# Minibinder mutations against phosphoribosylaminoimidazole-succinocarboxamide synthase

This site on Nitrososphaerota phosphoribosylaminoimidazole-succinocarboxamide synthase mixes hydrophobic patches with charges of both signs, so a binder must cover nonpolar surface without stranding polar groups. All structures and binding effects here were computed, and none was tested experimentally.

Target: MKLIRKGKVKDIYETNNNTLIFSFSNRISAFDVILNDEIPYKGKVLCDFALYWFKILKGKNHFRRRVDTDKIEVGKLNMIPIECVVRSYLYGSLYTRYLQNSIEISGTEEYFANNDLQLASKLPGLVFDPTTKSDQHDKPLSETQILKNRLLNETELMQLKKQSLDLFEQVNTIVSDSGFILSDIKFEFGKDPITGEIILGDSIGPDEFRIWNKGDYQVGHIQDSYDKQILRDWLEGIGFRKEVEKCNNNRLEPNIPKLPKEIIEKISQRYVDAYERITRSTFSRLD

Starting binder: MPEKFKSMFEEARKKRDEDPAEFRQLLRQLMKLFNASKNELSPAEFEEFDREVMKLLGIDTDDY

Backbone model:
């Protein structure tokens, strides 16, 4: 096996059988900094999430088999270089574009121009907000640009959009029934190298979707990220966010703190709790 | 990043933890200045501005 991508959360290996291995790591990050401590069972939680969603979501996907507690084998696709983001709430980079009056999404122009919206406002309908796929920073990619750059033809773009919206609704039904709000999710698709069929790639889990506890939701405020909020709160409490901001202003690297064992255990349990709550299954620390 | 934005980002960061209402006003002023000058920014400067706003809001910048 050959490592072909070391991601923030997962590593991708190429096999001799024209397949890929996705290895889900125990790594965690906050405030754009990857921490030195690992979170026990995080990789297995992400892997179990991926198995769950690939089984339950309607439509074809590239999943082949589980190969280890934290690894899956997937079919190799001709990946479409588009992150298919679907949004139900005005959050993330969509909110910054709203503030800048720079949203370029077909069919939304009058809504965003004529309403005084706040961070985390619920949108009147789902918004297909695709971005480029890059190792650094994804950029908004309008449907017009997709067609002009010949990334897809019109029929393929309509299929990609429809599949993304349908998958969002399926995920949202389950997540909402579990007491969460699904703010947004990103999908990736590729073409089967033999048939040319557009099918779901990548994987789905807490690093691909943004969820909030319904009971804690407050429009106009930053929402707590369910899986990472324990980490972010602890880091904030020791002044790490301010240190990162100071270091960035001075072009220095921040001192990465060591997490207390009890904080690591709480974060690990939070990932497990999210899995059990969403899937209504018991997580096994053995497999 | 133009120097005038850097000082406004610093001011907003100082108020973020102390006075949420003033923070929101500074954020609106920052966006108003940006929108008035965005045609003069390179694509790279535009992207840097977006990342810095997301950092100011506590949202990871390598996401969507």
């Amino acid at each position: 096996m050959k490592l072909i991508r070391k991601g923030k959360v997962k590593d991708i290996y190429e096999t001799n059988n024209n397949t890929l291995i996705f290895s889900f790591s125990n790594r965690i990050s906050a405030f754009d900094v990857i921490l030195n401590d690992e979170i026990p069972y995080k990789g297995k939680v992400l892997c179990d999430f991926a198995l769950y969603w690939f089984k339950i979501l309607k439509g074809k996907n590239h999943f082949r088999r589980r190969v280890d507690t934290d690894k899956i084998e997937v079919g190799k696709l001709n990946m479409i270089p588009i992150e298919c983001v679907v949004r139900s709430y005005l959050y993330g980079s969509l909110y910054t574009r709203y503030l800048q009056n720079s949203i370029e999404i077909s069919g939304t122009e009058e809504y965003f121009a004529n309403n005084d919206l706040q961070l985390a406002s619920k949108l009147p309908g789902l918004v297909f907000d695709p971005t480029t796929k890059s190792d650094q920073h994804d950029k908004p990619l309008s449907e017009t640009q997709i067609l002009k750059n010949r990334l897809l033809n019109e029929t393929e773009l309509m299929q990609l959009k429809k599949q993304s919206l349908d998958l969002f609704e399926q995920v949202n039904t389950i997540v909402s029934d579990s007491g969460f709000i699904l703010s947004d999710i990103k999908f990736e698709f590729g073409k089967d190298p033999i048939t040319g069929e557009i099918i779901l790639g990548d994987s789905i889990g807490p690093d691909e979707f943004r969820i909030w506890n319904k009971g804690d939701y407050q429009v106009g405020h930053i929402q707590d990220s369910y899986d990472k909020q324990i980490l972010r709160d602890w880091l904030e409490g020791i002044g790490f966010r301010k240190e990162v901001e100071k270091c960035n202003n001075n072009r220095l690297e921040p001192n990465i703190p060591k997490l207390p064992k009890e904080i690591i255990e709480k974060i690990s349990q939070r990932y497990v709790d999210a899995y059990e709550r969403i899937t209504r299954s018991t997580f096994s620390r053995l497999d | 990043m133009p120097e005038k934005f850097k000082s406004m980002f610093e001011e907003a960061r100082k108020k973020r933890d102390e006075d949420p209402a003033e923070f929101r006003q500074l954020l609106r002023q920052l966006m108003k200045l940006f929108n008035a000058s965005k045609n003069e920014l390179s694509p790279a400067e535009f992207e840097e501005f977006d990342r810095e706003v997301m950092k100011l809001l506590g949202i990871d910048t390598d996401d969507y």

The 64-residue binder had three helices and an acidic tail. Each mutant was made from, and compared with, the template, the best design so far. Mutated positions are always the binder's.

1. Mutant Leu57 to Gln and Tyr64 to Phe; predicted binding diminished. Leu57 had rested against target Tyr95, while Tyr64 had hydrogen-bonded to target Asp184 and the Glu208 backbone. Phe lacks Tyr's hydroxyl, but without a reliable model of the complex, neither mutation could be singled out.

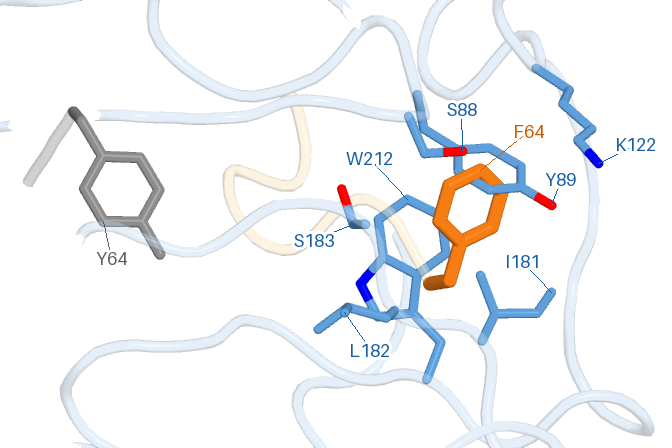
Tyr64 to Phe overlaid on the template's pose, with the old side chain gray, the new one orange and target residues, including Tyr89, Lys122 and Trp212, blue. These views use one predicted model apiece and draw its polar contacts as dashes; the discussion ignores those that don't recur across predictions.

2. The Glu22 to Ala and Lys55 to Trp variant was predicted to gain affinity. In helix 3, Lys55 had only grazed the target, whereas Trp lay against target Phe31, Arg241, Val244 and Glu245, plausibly burying more surface. Position 22 made no lasting contact either way, though neither mutation was tested alone. The pair became the template.

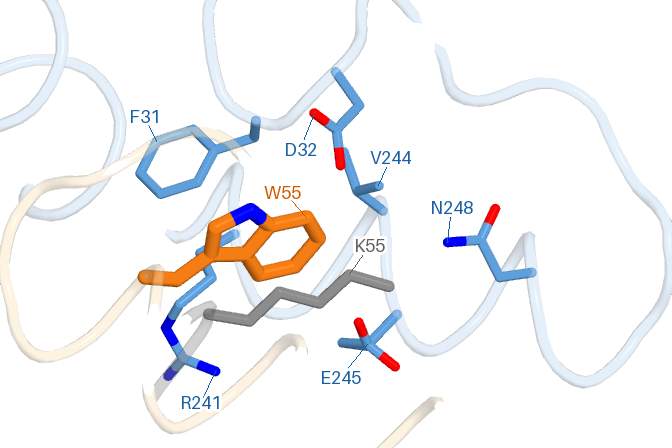
Lys55 to Trp beside target Phe31, Arg241, Val244 and Glu245.

3. We'd call Pro20 to Lys, Val53 to Asn and Asp63 to Glu a heavy loser for predicted binding. The original residues had met target His221, Thr96 and Arg232, respectively, the last through a salt bridge. No dependable pose emerged, leaving the cause unresolved.

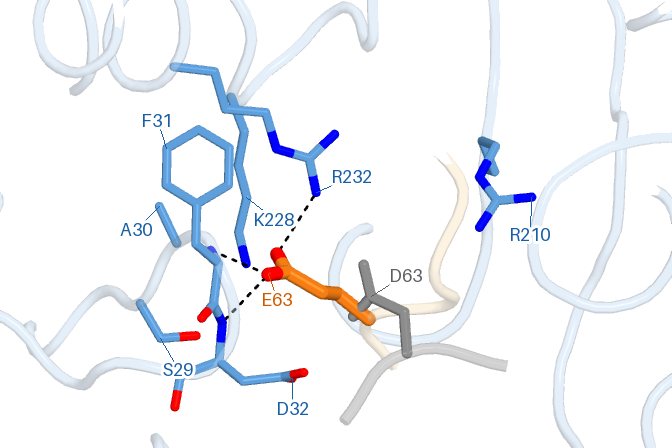
Asp63 to Glu near target Arg210, Lys228 and Arg232.

4. Modeled engagement by the Met54 to Arg and Thr61 to Ser variant persisted about unchanged. Arg54 exchanged Met's slight contacts for a salt bridge with target Asp32, and Ser61 kept Thr's hydrogen bonds to that aspartate. The extra charge pair brought no evident benefit, and the template stayed.

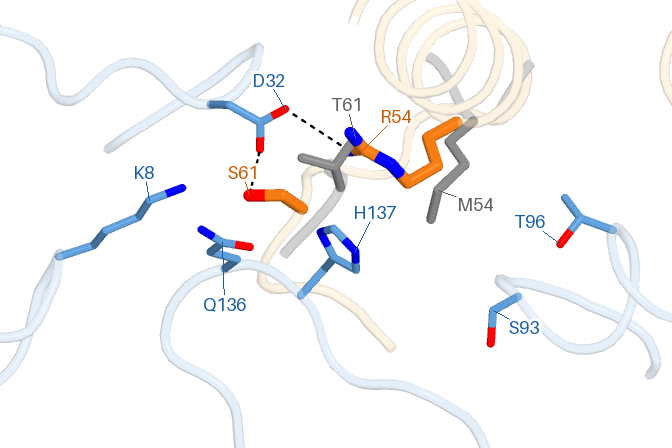
Met54 to Arg and Thr61 to Ser near target Asp32, Ser93 and His137.

5. Following Leu57 to Gln alone, the binder was predicted to bind far more weakly. This helix 3 leucine had nestled among target Tyr95, Leu119 and Ile222, and the mutant had no reliable pose. In this template, a polar amide apparently could not replace that hydrophobic contact.

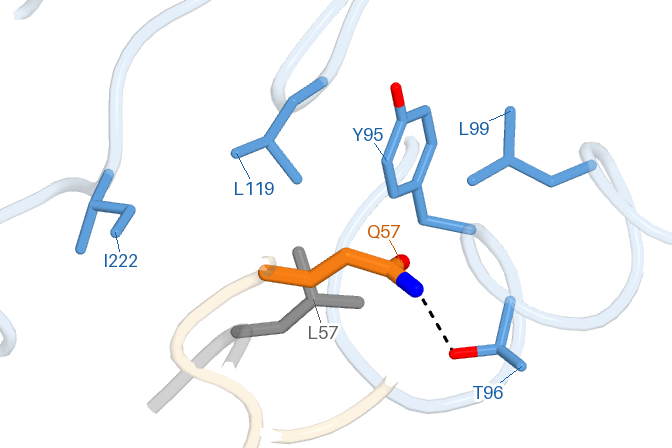
Leu57 to Gln near target Tyr95, Leu119 and Ile222.

6. Mutant Thr61 to Lys; predicted binding preserved. This tail residue lost its side-chain hydrogen bond to target Asp32, kept the backbone one and reached target His137. The hydroxyl seemed dispensable, but the mutation was not adopted.

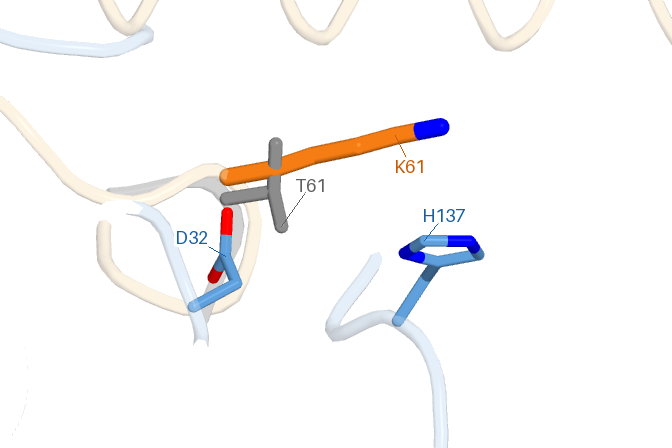
Thr61 to Lys beside target Asp32 and His137.

7. The Arg28 to Tyr and Thr61 to Asp variant was predicted to lose affinity. Tyr28 gave up helix 2's salt bridge to target Asp116. Asp61 paired with target Lys8 and Lys228 but brought negative charge beside target Asp32. Either the lost bridge or the repulsion could have been responsible.

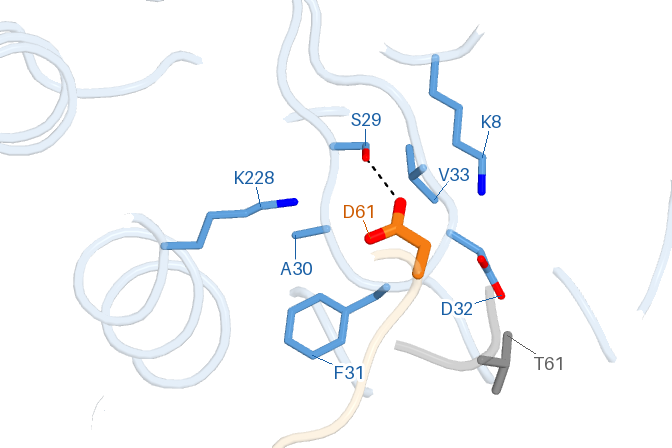
Thr61 to Asp near target Lys8, Asp32 and Lys228, with the old binder overlaid on the new pose.

8. We'd call Met31 to Phe a big winner for predicted binding. Both side chains lay against target Leu99 and Gln100, so the list of partners alone did not explain the gain. A rigid ring may have fitted this patch better than flexible Met. This mutant became the template.

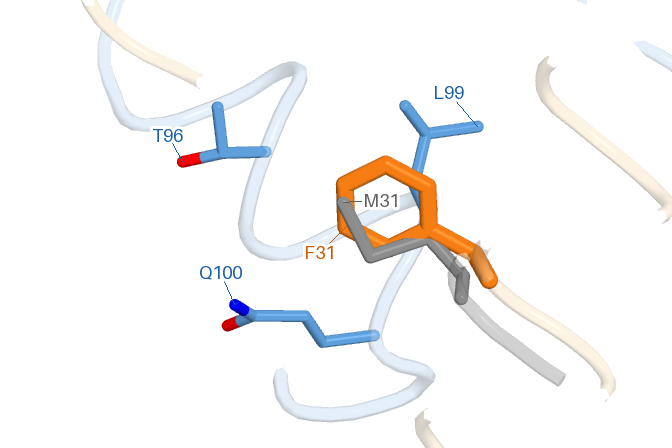
Met31 to Phe beside target Thr96, Leu99 and Gln100.

9. Modeled engagement by the Phe23 to Pro, Phe34 to Asp and Glu52 to Lys variant waned sharply, with no trustworthy pose. Proline could have disrupted helix 2, Asp removed a ring from target Gln100, and Lys reversed a charge that had paired with target Arg241. Their effects could not be separated.

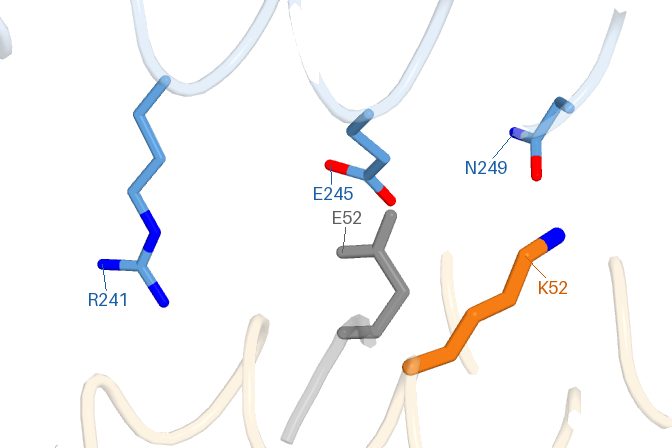
Glu52 to Lys near target Arg241, Glu245 and Asn249.

10. Following Thr61 to Lys, Asp62 to Leu and Asp63 to Glu, the binder was predicted to bind about as strongly as before. These tail positions largely let go of the target, including Asp63's salt bridges to target Arg87 and Arg210. Those contacts were apparently dispensable, or offset by new packing from helix 3. The template stayed.

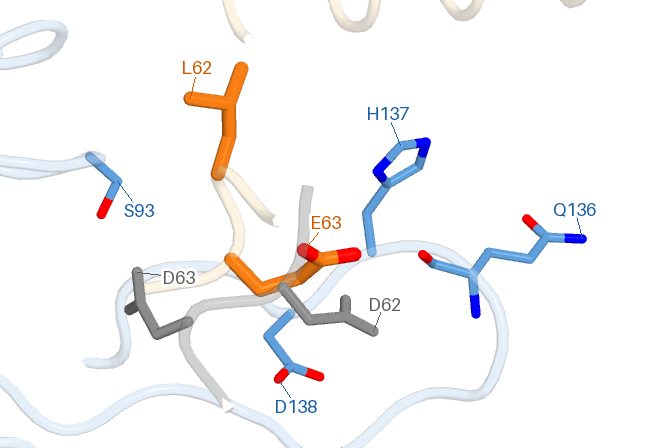
Asp62 to Leu and Asp63 to Glu near target Ser93, His137 and Asp138, with the old binder overlaid on the new pose.

11. Mutant Leu57 to Gln, now on the template carrying Phe31; predicted binding greatly diminished. Leucine's only steady partner here had been target Tyr95, yet replacing it again left no credible pose. The improvement in helix 2 evidently did not compensate.

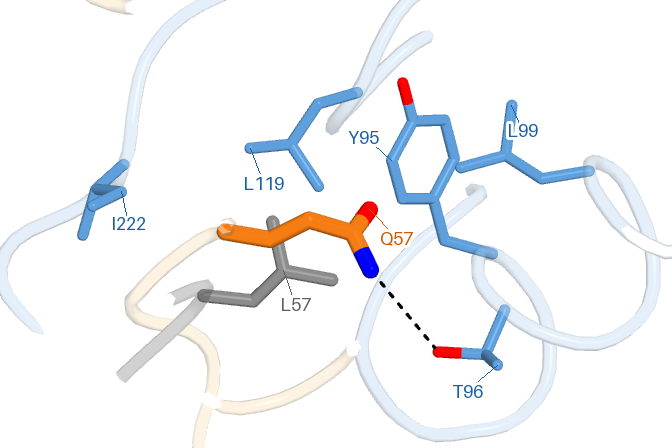
Leu57 to Gln near target Tyr95, Leu99 and Leu119.

12. The Phe23 to Leu variant was predicted to keep roughly the template's affinity. Phe had only brushed target Gly220, while Leu settled against target Ile222. Either hydrophobic side chain seemed adequate here, and Phe was retained.

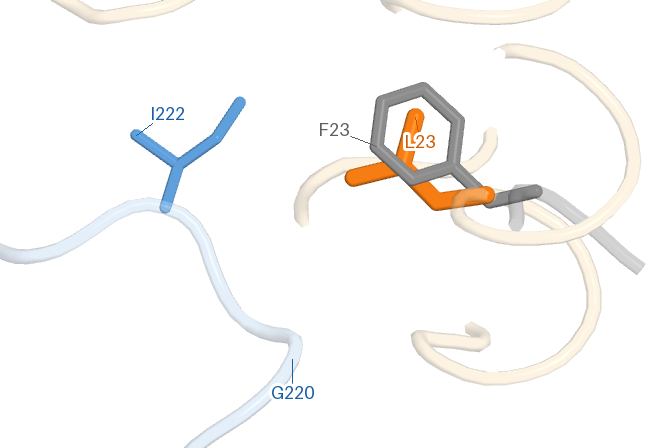
Phe23 to Leu beside target Gly220 and Ile222.

13. We'd call Arg16 to Ser, Arg24 to Leu and Asp60 to Pro a major loser for predicted binding. Salt bridges to target Glu236, Asp116 and Arg232, respectively, disappeared. The binder shifted, placing Leu24 against target Leu119 and His221, and Pro60 by target Gly92 and Ile222. No one mutation could be blamed.

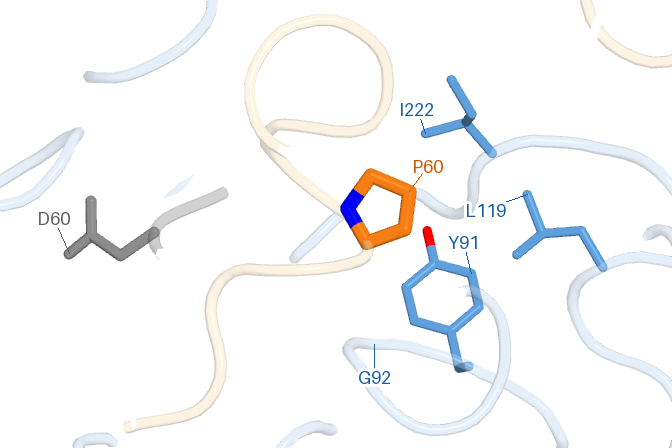
Asp60 to Pro near target Tyr91, Gly92 and Ile222, with the old binder overlaid on the new pose.

14. Modeled engagement by the Glu52 to Gln variant remained about level. Removing the charge ended both a salt bridge to target Arg241 and a repulsion from target Glu245, which may have canceled out. Glu was kept.

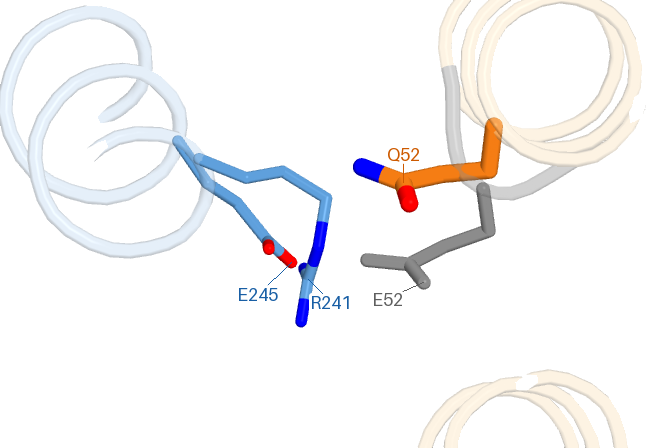
Glu52 to Gln beside target Arg241 and Glu245.

15. Following Asp60 to Trp, the binder was predicted to bind much more weakly. Asp had formed a salt bridge with target Arg232 and a hydrogen bond to the target's Phe31 backbone. Trp touched both residues but made neither bond, suggesting that this spot needed a small carboxylate more than added surface.

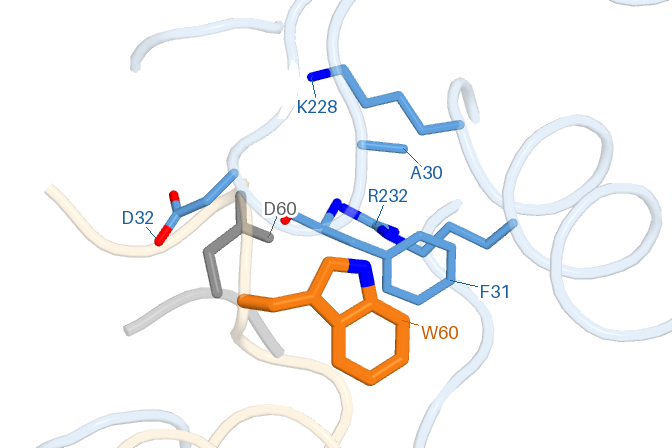
Asp60 to Trp near target Phe31, Lys228 and Arg232.

16. Mutant Arg24 to Leu, Pro43 to Glu and Leu57 to Gln; predicted binding enhanced. Leu24 lost the bonds to target Asp116 and lay against target Gln118 and Gly220, while position 43 stayed clear of the target. Gln57 now hydrogen-bonded to target Tyr91 and the Gly92 backbone, and packed against target Leu119 and Ile222. Since Gln57 alone had fared badly, its fit apparently depended on one or both accompanying mutations. All three were kept.

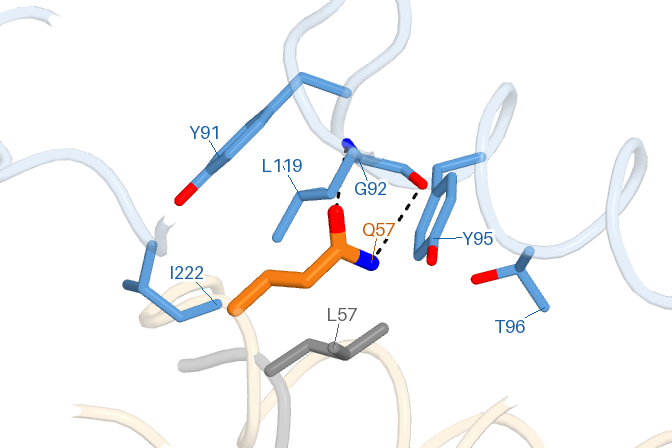
Leu57 to Gln among target Tyr91, Gly92, Leu119 and Ile222.

Mutant 16 was the best overall, with a confidently modeled interface and far better predicted binding than the start. It carried Ala22, Leu24, Phe31, Glu43, Trp55 and Gln57.

Final binder: MPEKFKSMFEEARKKRDEDPAAFLQLLRQLFKLFNASKNELSEAEFEEFDREVMWLQGIDTDDY

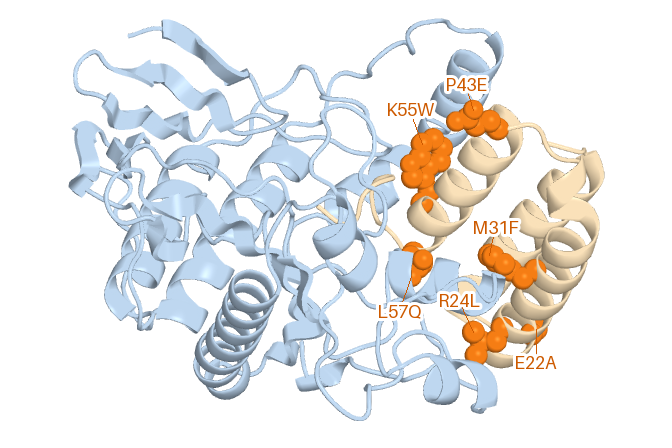
The final complex, with the target pale blue, the binder pale orange and side chains that differ from the start as orange spheres.

The predictions favored an aromatic ring at binder position 31, against target Leu99 and Gln100, and a small acid at 60, by target Arg232. Designs with Trp55 against target Phe31, Arg241 and Val244 also did well, though its contribution was never isolated. Position 57 preferred Leu, with Gln succeeding only alongside Leu24 and Glu43. Binder Tyr64 remained in contact with target Asp184 and Lys186, but its importance was not tested separately. Positions 23, 52 and 61 to 63 tolerated some substitutions, and new salt bridges did not reliably help. The models argued against Trp at 60, against Gln57 on its own and, less certainly, against mutants that replaced several contacting helix residues with polar or helix-breaking ones.